The target is a lipocalin-like protein from Bacteroidota.

Target sequence: MKILPFVLVLFLFVSCHSKNDITGNWMMHQVLQSGQDVTADHNPHGDRYIIFKADSTFESGGQPFGKNTGKYSYNATEGTLFLDSDTGPEDNSHWKVTLTKDTMHWQGYGSDWADAFEIINVRE

Starting binder sequence: PEEFREFMIEIFQGLLSVLSEIMDLDDDDPSLSEEERKEVRAAKALARRLYREFMRLLMLLQQAAQ

The predicted pose of the binder on its target:
Amino acid sequence: MKILPFVLVLFLFVSCHSKNDITGNWMMHQVLQSGQDVTADHNPHGDRYIIFKADSTFESGGQPFGKNTGKYSYNATEGTLFLDSDTGPEDNSHWKVTLTKDTMHWQGYGSDWADAFEIINVRE
Amino acid sequence: PEEFREFMIEIFQGLLSVLSEIMDLDDDDPSLSEEERKEVRAAKALARRLYREFMRLLMLLQQAAQ
Repeated sequence: MKILPFVLVLFLFVSCHSKNDITGNWMMHQVLQSGQDVTADHNPHGDRYIIFKADSTFESGGQPFGKNTGKYSYNATEGTLFLDSDTGPEDNSHWKVTLTKDTMHWQGYGSDWADAFEIINVRE
Repeated sequence: PEEFREFMIEIFQGLLSVLSEIMDLDDDDPSLSEEERKEVRAAKALARRLYREFMRLLMLLQQAAQ
């Protein structure tokens, strides 16, 4: 009986239809603070990045803020992202996310240090 | 007065550089003990908080020059 080929094909279909997420490598293109472009202060070398992995972990880096790792939670229906930093809750952040083809817009909320910030990330 | 402001700007920029080096420490280094990893992570979190505070102060100080 050839049930195994059908199950394998079905498994591939499920994998294909799960591509609607934020996983991958993203470069920080622009930072706004209360509508003012502050990219030169937050990404002076153009090297800040964030990587979202399929195991629900993230890595970010680049100067000046250096490497940060942790877990993330992304809700595509609500457009919400939570970054749970390995360095502790003071480095945690919440973002409203708008995802287009190769651009991800973040609007901070829920904390004083993040909620004035808007970040435009571009897929690498 | 202008020389003092320029001196303070240089001091803050040096502080920000030191904090950036702390934030770049590798807390995932496998040679770290669990206690050392916890200490590095705490230092990085503190450095990030201070960096944000001093960056804001530096921007205000530079705006006052105008």

All structures and binding outcomes described here are computed predictions rather than measurements.

The first trial makes the mutation D24N in helix 1 of the binder. Against the starting design, the predicted advantage goes to the variant. The aspartate only grazes target G66 and K67, whereas the asparagine hydrogen-bonds to target Q63 and the backbone of P64. An amide can donate hydrogen bonds as a carboxylate cannot, which probably suits this loop. Elsewhere, binder M59 gains packing against target V38, and binder S20 stops packing against target P64. The D24N variant becomes the current lead.

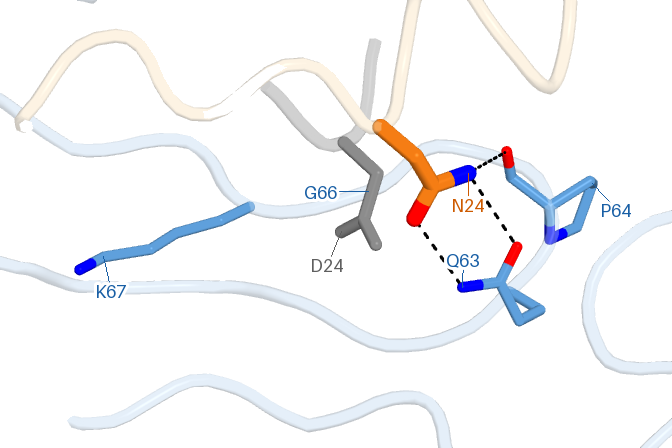
Binder mutation D24N is shown beside target Q63, P64, G66 and K67, with the old side chain in gray, the new one in orange and the target residues in blue. The close-ups each come from a single predicted structure, whose polar contacts are dashed; a bond that most other predictions lack is treated as absent in the text.

The second trial tests R41I in helix 2. Placed in the current lead, it appears highly unfavorable to predicted binding. The arginine lies against target loop residues D86 and T87, while the isoleucine variant has no reliable binding pose. A short, branched hydrocarbon probably cannot replace a long, positive side chain beside an acidic residue. The mutation is discarded.

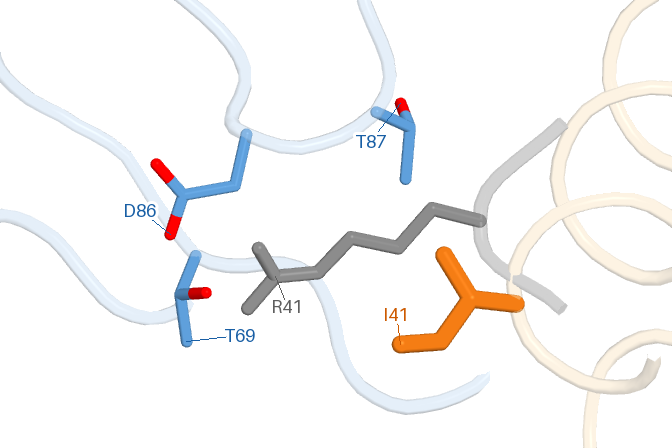
Binder mutation R41I is shown with target T69, D86 and T87.

The third trial combines D27N, R41D and M59F, and is predicted to be far worse than the current lead. Binder position 27, in the connecting loop, makes no lasting contact as either residue. Aspartate at binder position 41 gives up the packing against target D86 and T87, while F59 extends its reach from target V38 to Q33 and Q36. Binder K44 and R48 lose their hydrogen bonds to the backbone of target K67. A negative charge near target D86 is a plausible culprit, though the trial does not isolate it. None of these mutations is kept.

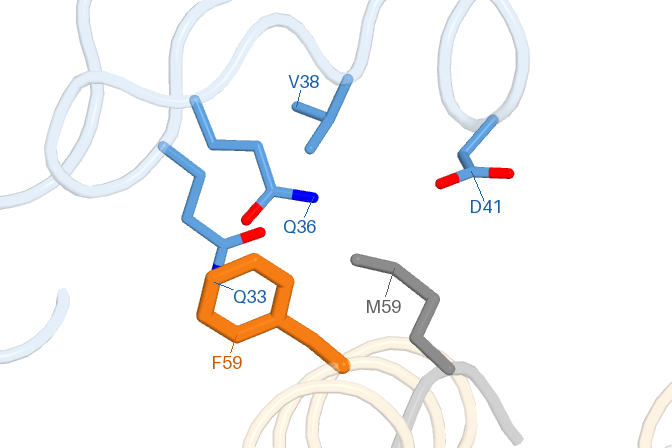
Binder mutation M59F is shown with target Q33, Q36, V38 and D41.

The fourth trial introduces S20F in helix 1. After this mutation, the binder is expected to bind more loosely. The serine hydrogen-bonds to the backbone of target P64, whereas the phenylalanine can only pack against that residue. Binder N24 also loses its bond to target Q63, and binder R48 its bond to target T87. In these surroundings, the ring may disturb more than it contributes, and the current lead stands.

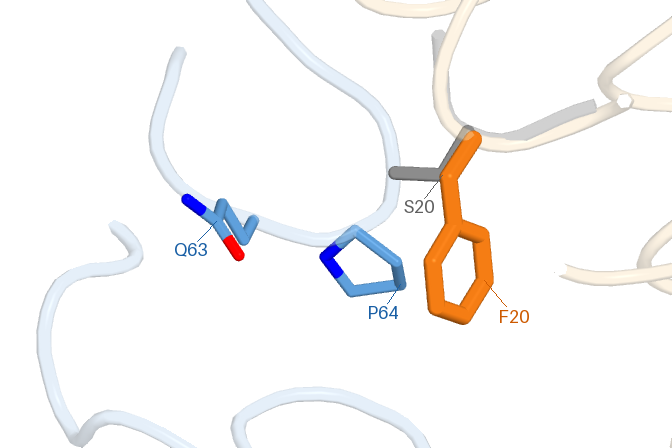
Binder mutation S20F is shown with target Q63 and P64.

The fifth trial takes M59F alone, in helix 2. The modelled interaction keeps about the strength of the current lead. The ring covers target Q33 and Q36 as well as the methionine's partner, V38, while binder R52 trades packing against target W113 for a hydrogen bond to the backbone of E90. Broader contact brings no clear benefit, so the mutation is not adopted. The result also points to the other mutations as the likely source of the third trial's decline.

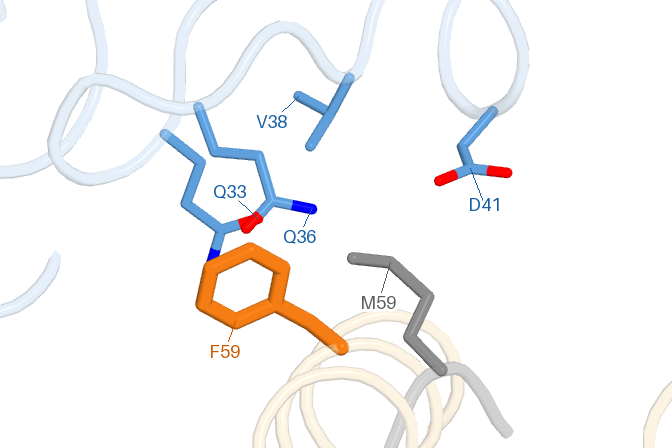
Binder mutation M59F is shown against target Q33, Q36, V38 and D41.

The sixth trial makes L16M in helix 1. Upon this mutation, the complex is predicted to form about as readily as before. Neither hydrophobic side chain keeps contact with the target, and the loss of packing between binder M59 and target V38 has no evident cost. The current lead is unchanged.

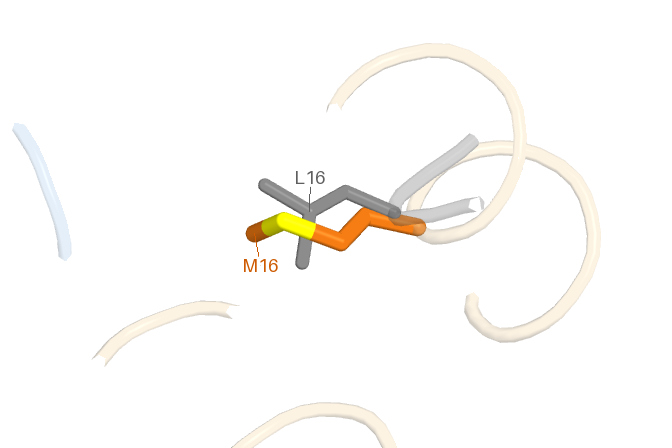
Binder mutation L16M is shown, with no target residue near enough to draw.

The seventh trial combines R41K, R48W and Q63R in the binder's helix 2. The current lead holds a large predicted advantage over this variant, for which no dependable pose emerges. In the lead, binder R48 hydrogen-bonds to target T87 and the backbone of F65 and K67, packs against N68, and forms a salt bridge with D91. Tryptophan seems ill suited to that polar network. Lysine keeps the charge at binder position 41 but shortens its reach, and the binder's original Q63 only brushes target Q36. The effects cannot be separated, and all are discarded.

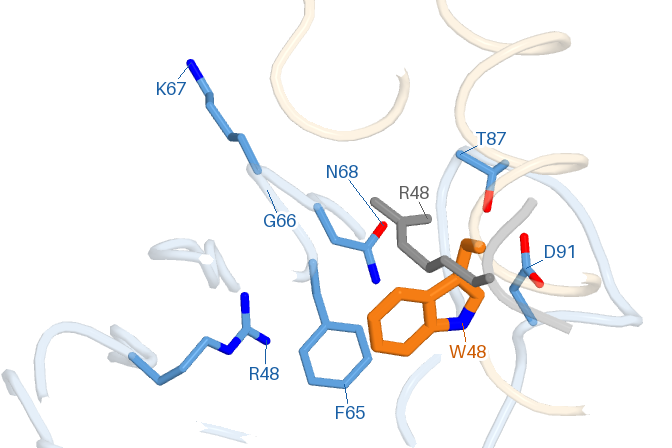
Binder mutation R48W is shown with the target's own R48, F65, G66, K67, N68, T87 and D91.

The eighth trial tests Y51D in helix 2. In the current lead, it seems strongly unfavorable to computed binding. The tyrosine packs against target P64 and F65, but the aspartate scarcely reaches F65. Proline and phenylalanine offer a nonpolar surface that suits an aromatic ring, so a small, charged replacement probably leaves it poorly covered. Tyrosine stays.

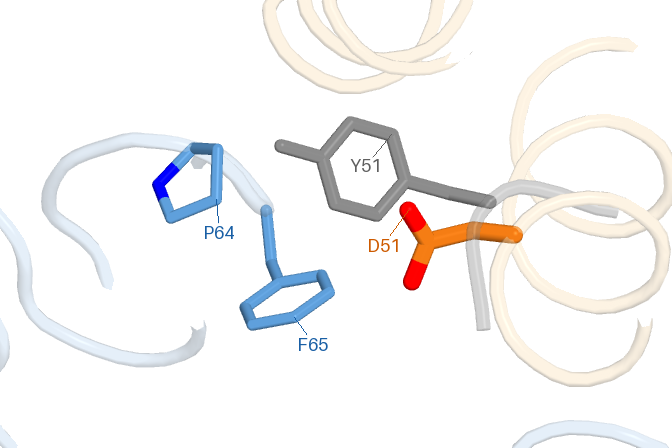
Binder mutation Y51D is shown with target P64 and F65.

The ninth trial joins A45R, R52I and M59F, and is modelled as much worse than the current lead. The alanine packs against target T87, whereas R45 hydrogen-bonds to its backbone, lies against E90 and D91, and forms a salt bridge with E90. Binder position 52 shifts from target W113 to H42 and F65, and F59 has no lasting contact. Meanwhile, binder R48 loses its hold on target K67 and N68. The attractive new contacts may come at the expense of this network, although no single mutation can be blamed. The set is dropped.

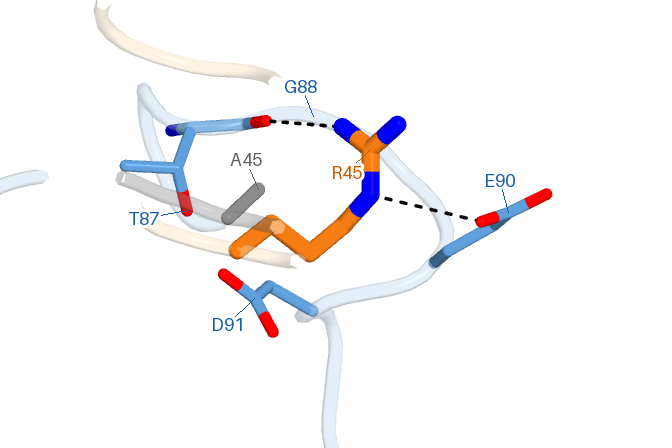
Binder mutation A45R is shown with target T87, G88, E90 and D91.

The tenth trial introduces L57M in helix 2. After this mutation, the binder is expected to bind much as before. Neither residue makes steady contact with the target, so a conservative exchange presumably has little to alter. The current lead is retained.

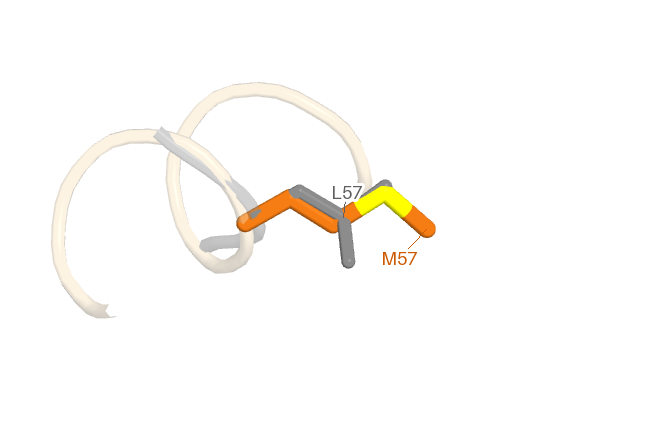
Binder mutation L57M is shown, with no target residue within drawing range.

The eleventh trial makes N24W. The predicted interaction loses strength against the current lead. Tryptophan keeps the hydrogen bond to the backbone of target P64 and packs against G62, Q63 and G66, but it gives up the asparagine's hydrogen bond to Q63. Binder M59 also leaves target V38. Taken with D24N, this suggests that a compact, neutral amide fits this loop better than either charge or bulk. Asparagine stays.

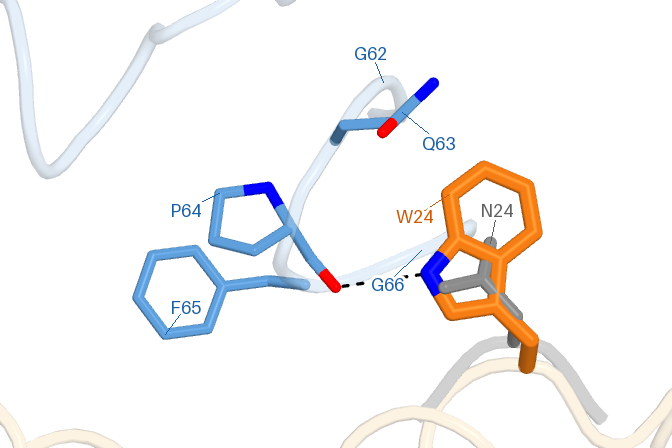
Binder mutation N24W is shown with target G62, Q63, P64, F65 and G66.

The twelfth trial tests M55L in helix 2. Upon this mutation, the complex is predicted to form more readily. Both side chains pack against D41 and H42 in a target helix, and binder M59 now touches target D41 too. These contacts do little to explain the gain, though the less flexible leucine may sit more firmly. This variant, carrying D24N and M55L, becomes the current lead.

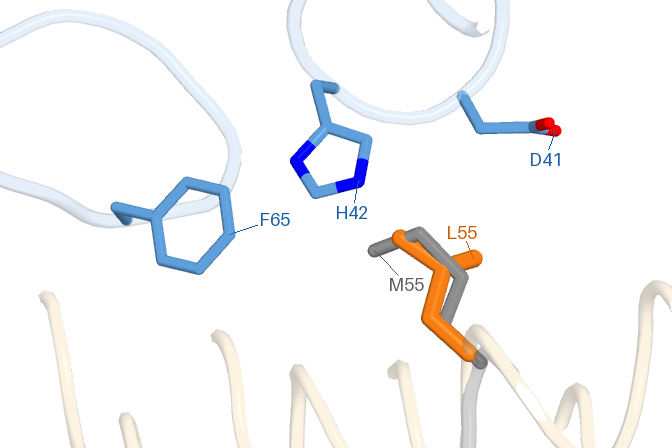
Binder mutation M55L is shown with target D41, H42 and F65.

The thirteenth trial places M59F in this new background. The predicted comparison with the current lead is roughly a tie. The methionine packs against target V38 and D41, and the phenylalanine against Q36 instead. One small patch of contact appears to substitute for another, and the mutation is not carried forward.

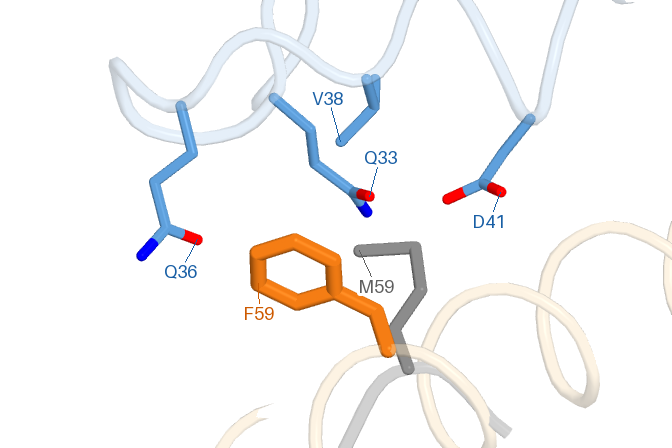
Binder mutation M59F is shown near target Q33, Q36, V38 and D41.

The fourteenth trial combines R41Y, Y51V and L55E. Together they appear very unfavorable to predicted binding, and the variant has no trustworthy pose. The mutations remove the arginine beside target D86 and T87, shrink the side chain covering P64 and F65, and put a negative charge where leucine meets target D41 and H42. Each could be harmful, but their shares are unknown. The current lead stands.

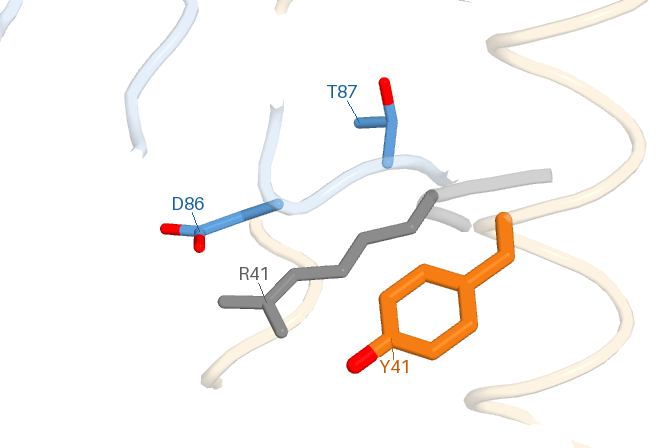
Binder mutation R41Y is shown with target D86 and T87.

The fifteenth trial makes R48T, which is computed to be worse than the current lead. The arginine ties the target's F65 to N68 stretch to T87 and D91, whereas threonine makes only glancing contact with F65. It is presumably too short to span these sites, and it has no charge to pair with D91. Binder R41 gains a salt bridge with target D86, apparently too little to compensate. Arginine stays.

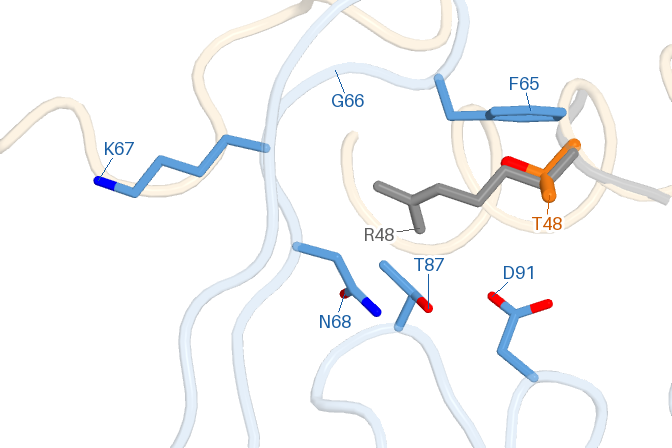
Binder mutation R48T is shown with target F65, G66, K67, N68, T87 and D91.

The sixteenth trial combines S20F, M23S and M59F. After these mutations, the binder is predicted to bind more tightly. F20 replaces the serine's backbone hydrogen bond with packing against target Q63, P64 and G66. S23 touches target F65, as the methionine does, and F59 covers target Q33, Q36 and V38 in place of V38 and D41. Binder N24 leaves target Q63 and P64 to pack against G66 and hydrogen-bond to the backbone of K67, while binder R5 gains a salt bridge with target D41.

On its own, S20F weakens predicted binding in an earlier lead, and M59F makes little difference. The smaller S23, a helical turn away, may make room for F20, but M23S is never tested alone, so the credit belongs to the combination. All three mutations are kept.

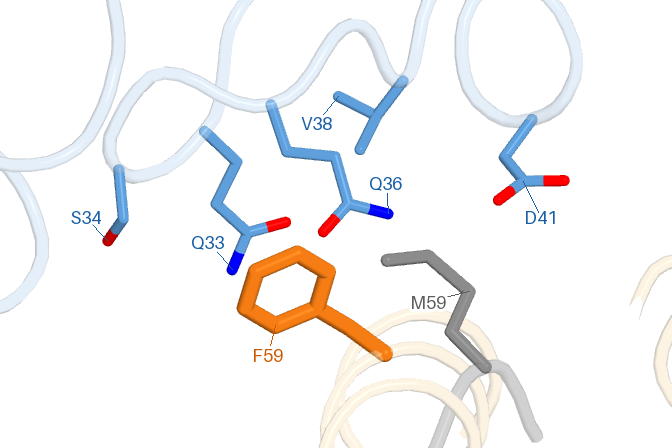
Binder mutation M59F is shown with target Q33, S34, Q36, V38 and D41.

This variant, carrying S20F, M23S, D24N, M55L and M59F, is the best design overall. Its predicted binding is far better than that of the starting design, and its interface is modelled with confidence.

Final binder sequence: PEEFREFMIEIFQGLLSVLFEISNLDDDDPSLSEEERKEVRAAKALARRLYREFLRLLFLLQQAAQ

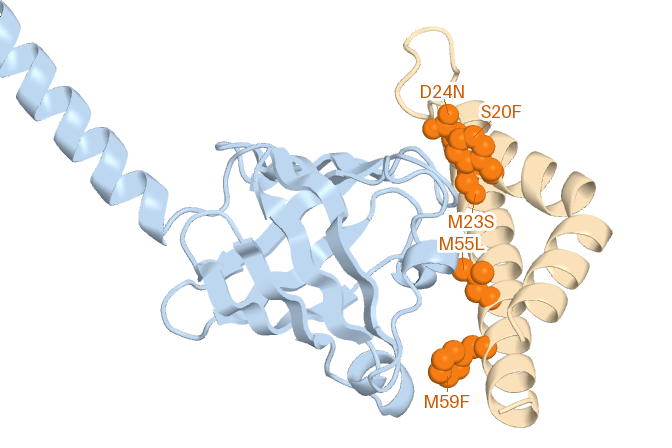
The whole final complex is shown with the target in pale blue, the binder in pale orange and the side chains that differ from the start as orange spheres.

For this target, the predictions favor long, positive side chains facing the acidic region around D86, E90 and D91. Binder R41 pairs with target D86, and binder R48 links target D91 and T87 to the backbone of F65 and K67. Binder R49 and R52 add salt bridges in the final model, though neither is tested alone. The predictions also favor an aromatic residue at binder position 51 over target P64 and F65, leucine at 55 against target D41 and H42, and asparagine at 24 beside the target's Q63 to K67 loop. Phenylalanine at binder position 20 is favored only in a design that also carries S23, L55 and F59, while position 59 accepts methionine or phenylalanine.

The predictions argue against replacing binder R41 or R48, putting a small acid at position 51, or putting tryptophan at 24. Conservative changes at binder positions 16 and 57, away from the target, offer no predicted gain. Additional contacts are no guarantee of better predicted binding, especially when the network around binder R48 loosens as they form.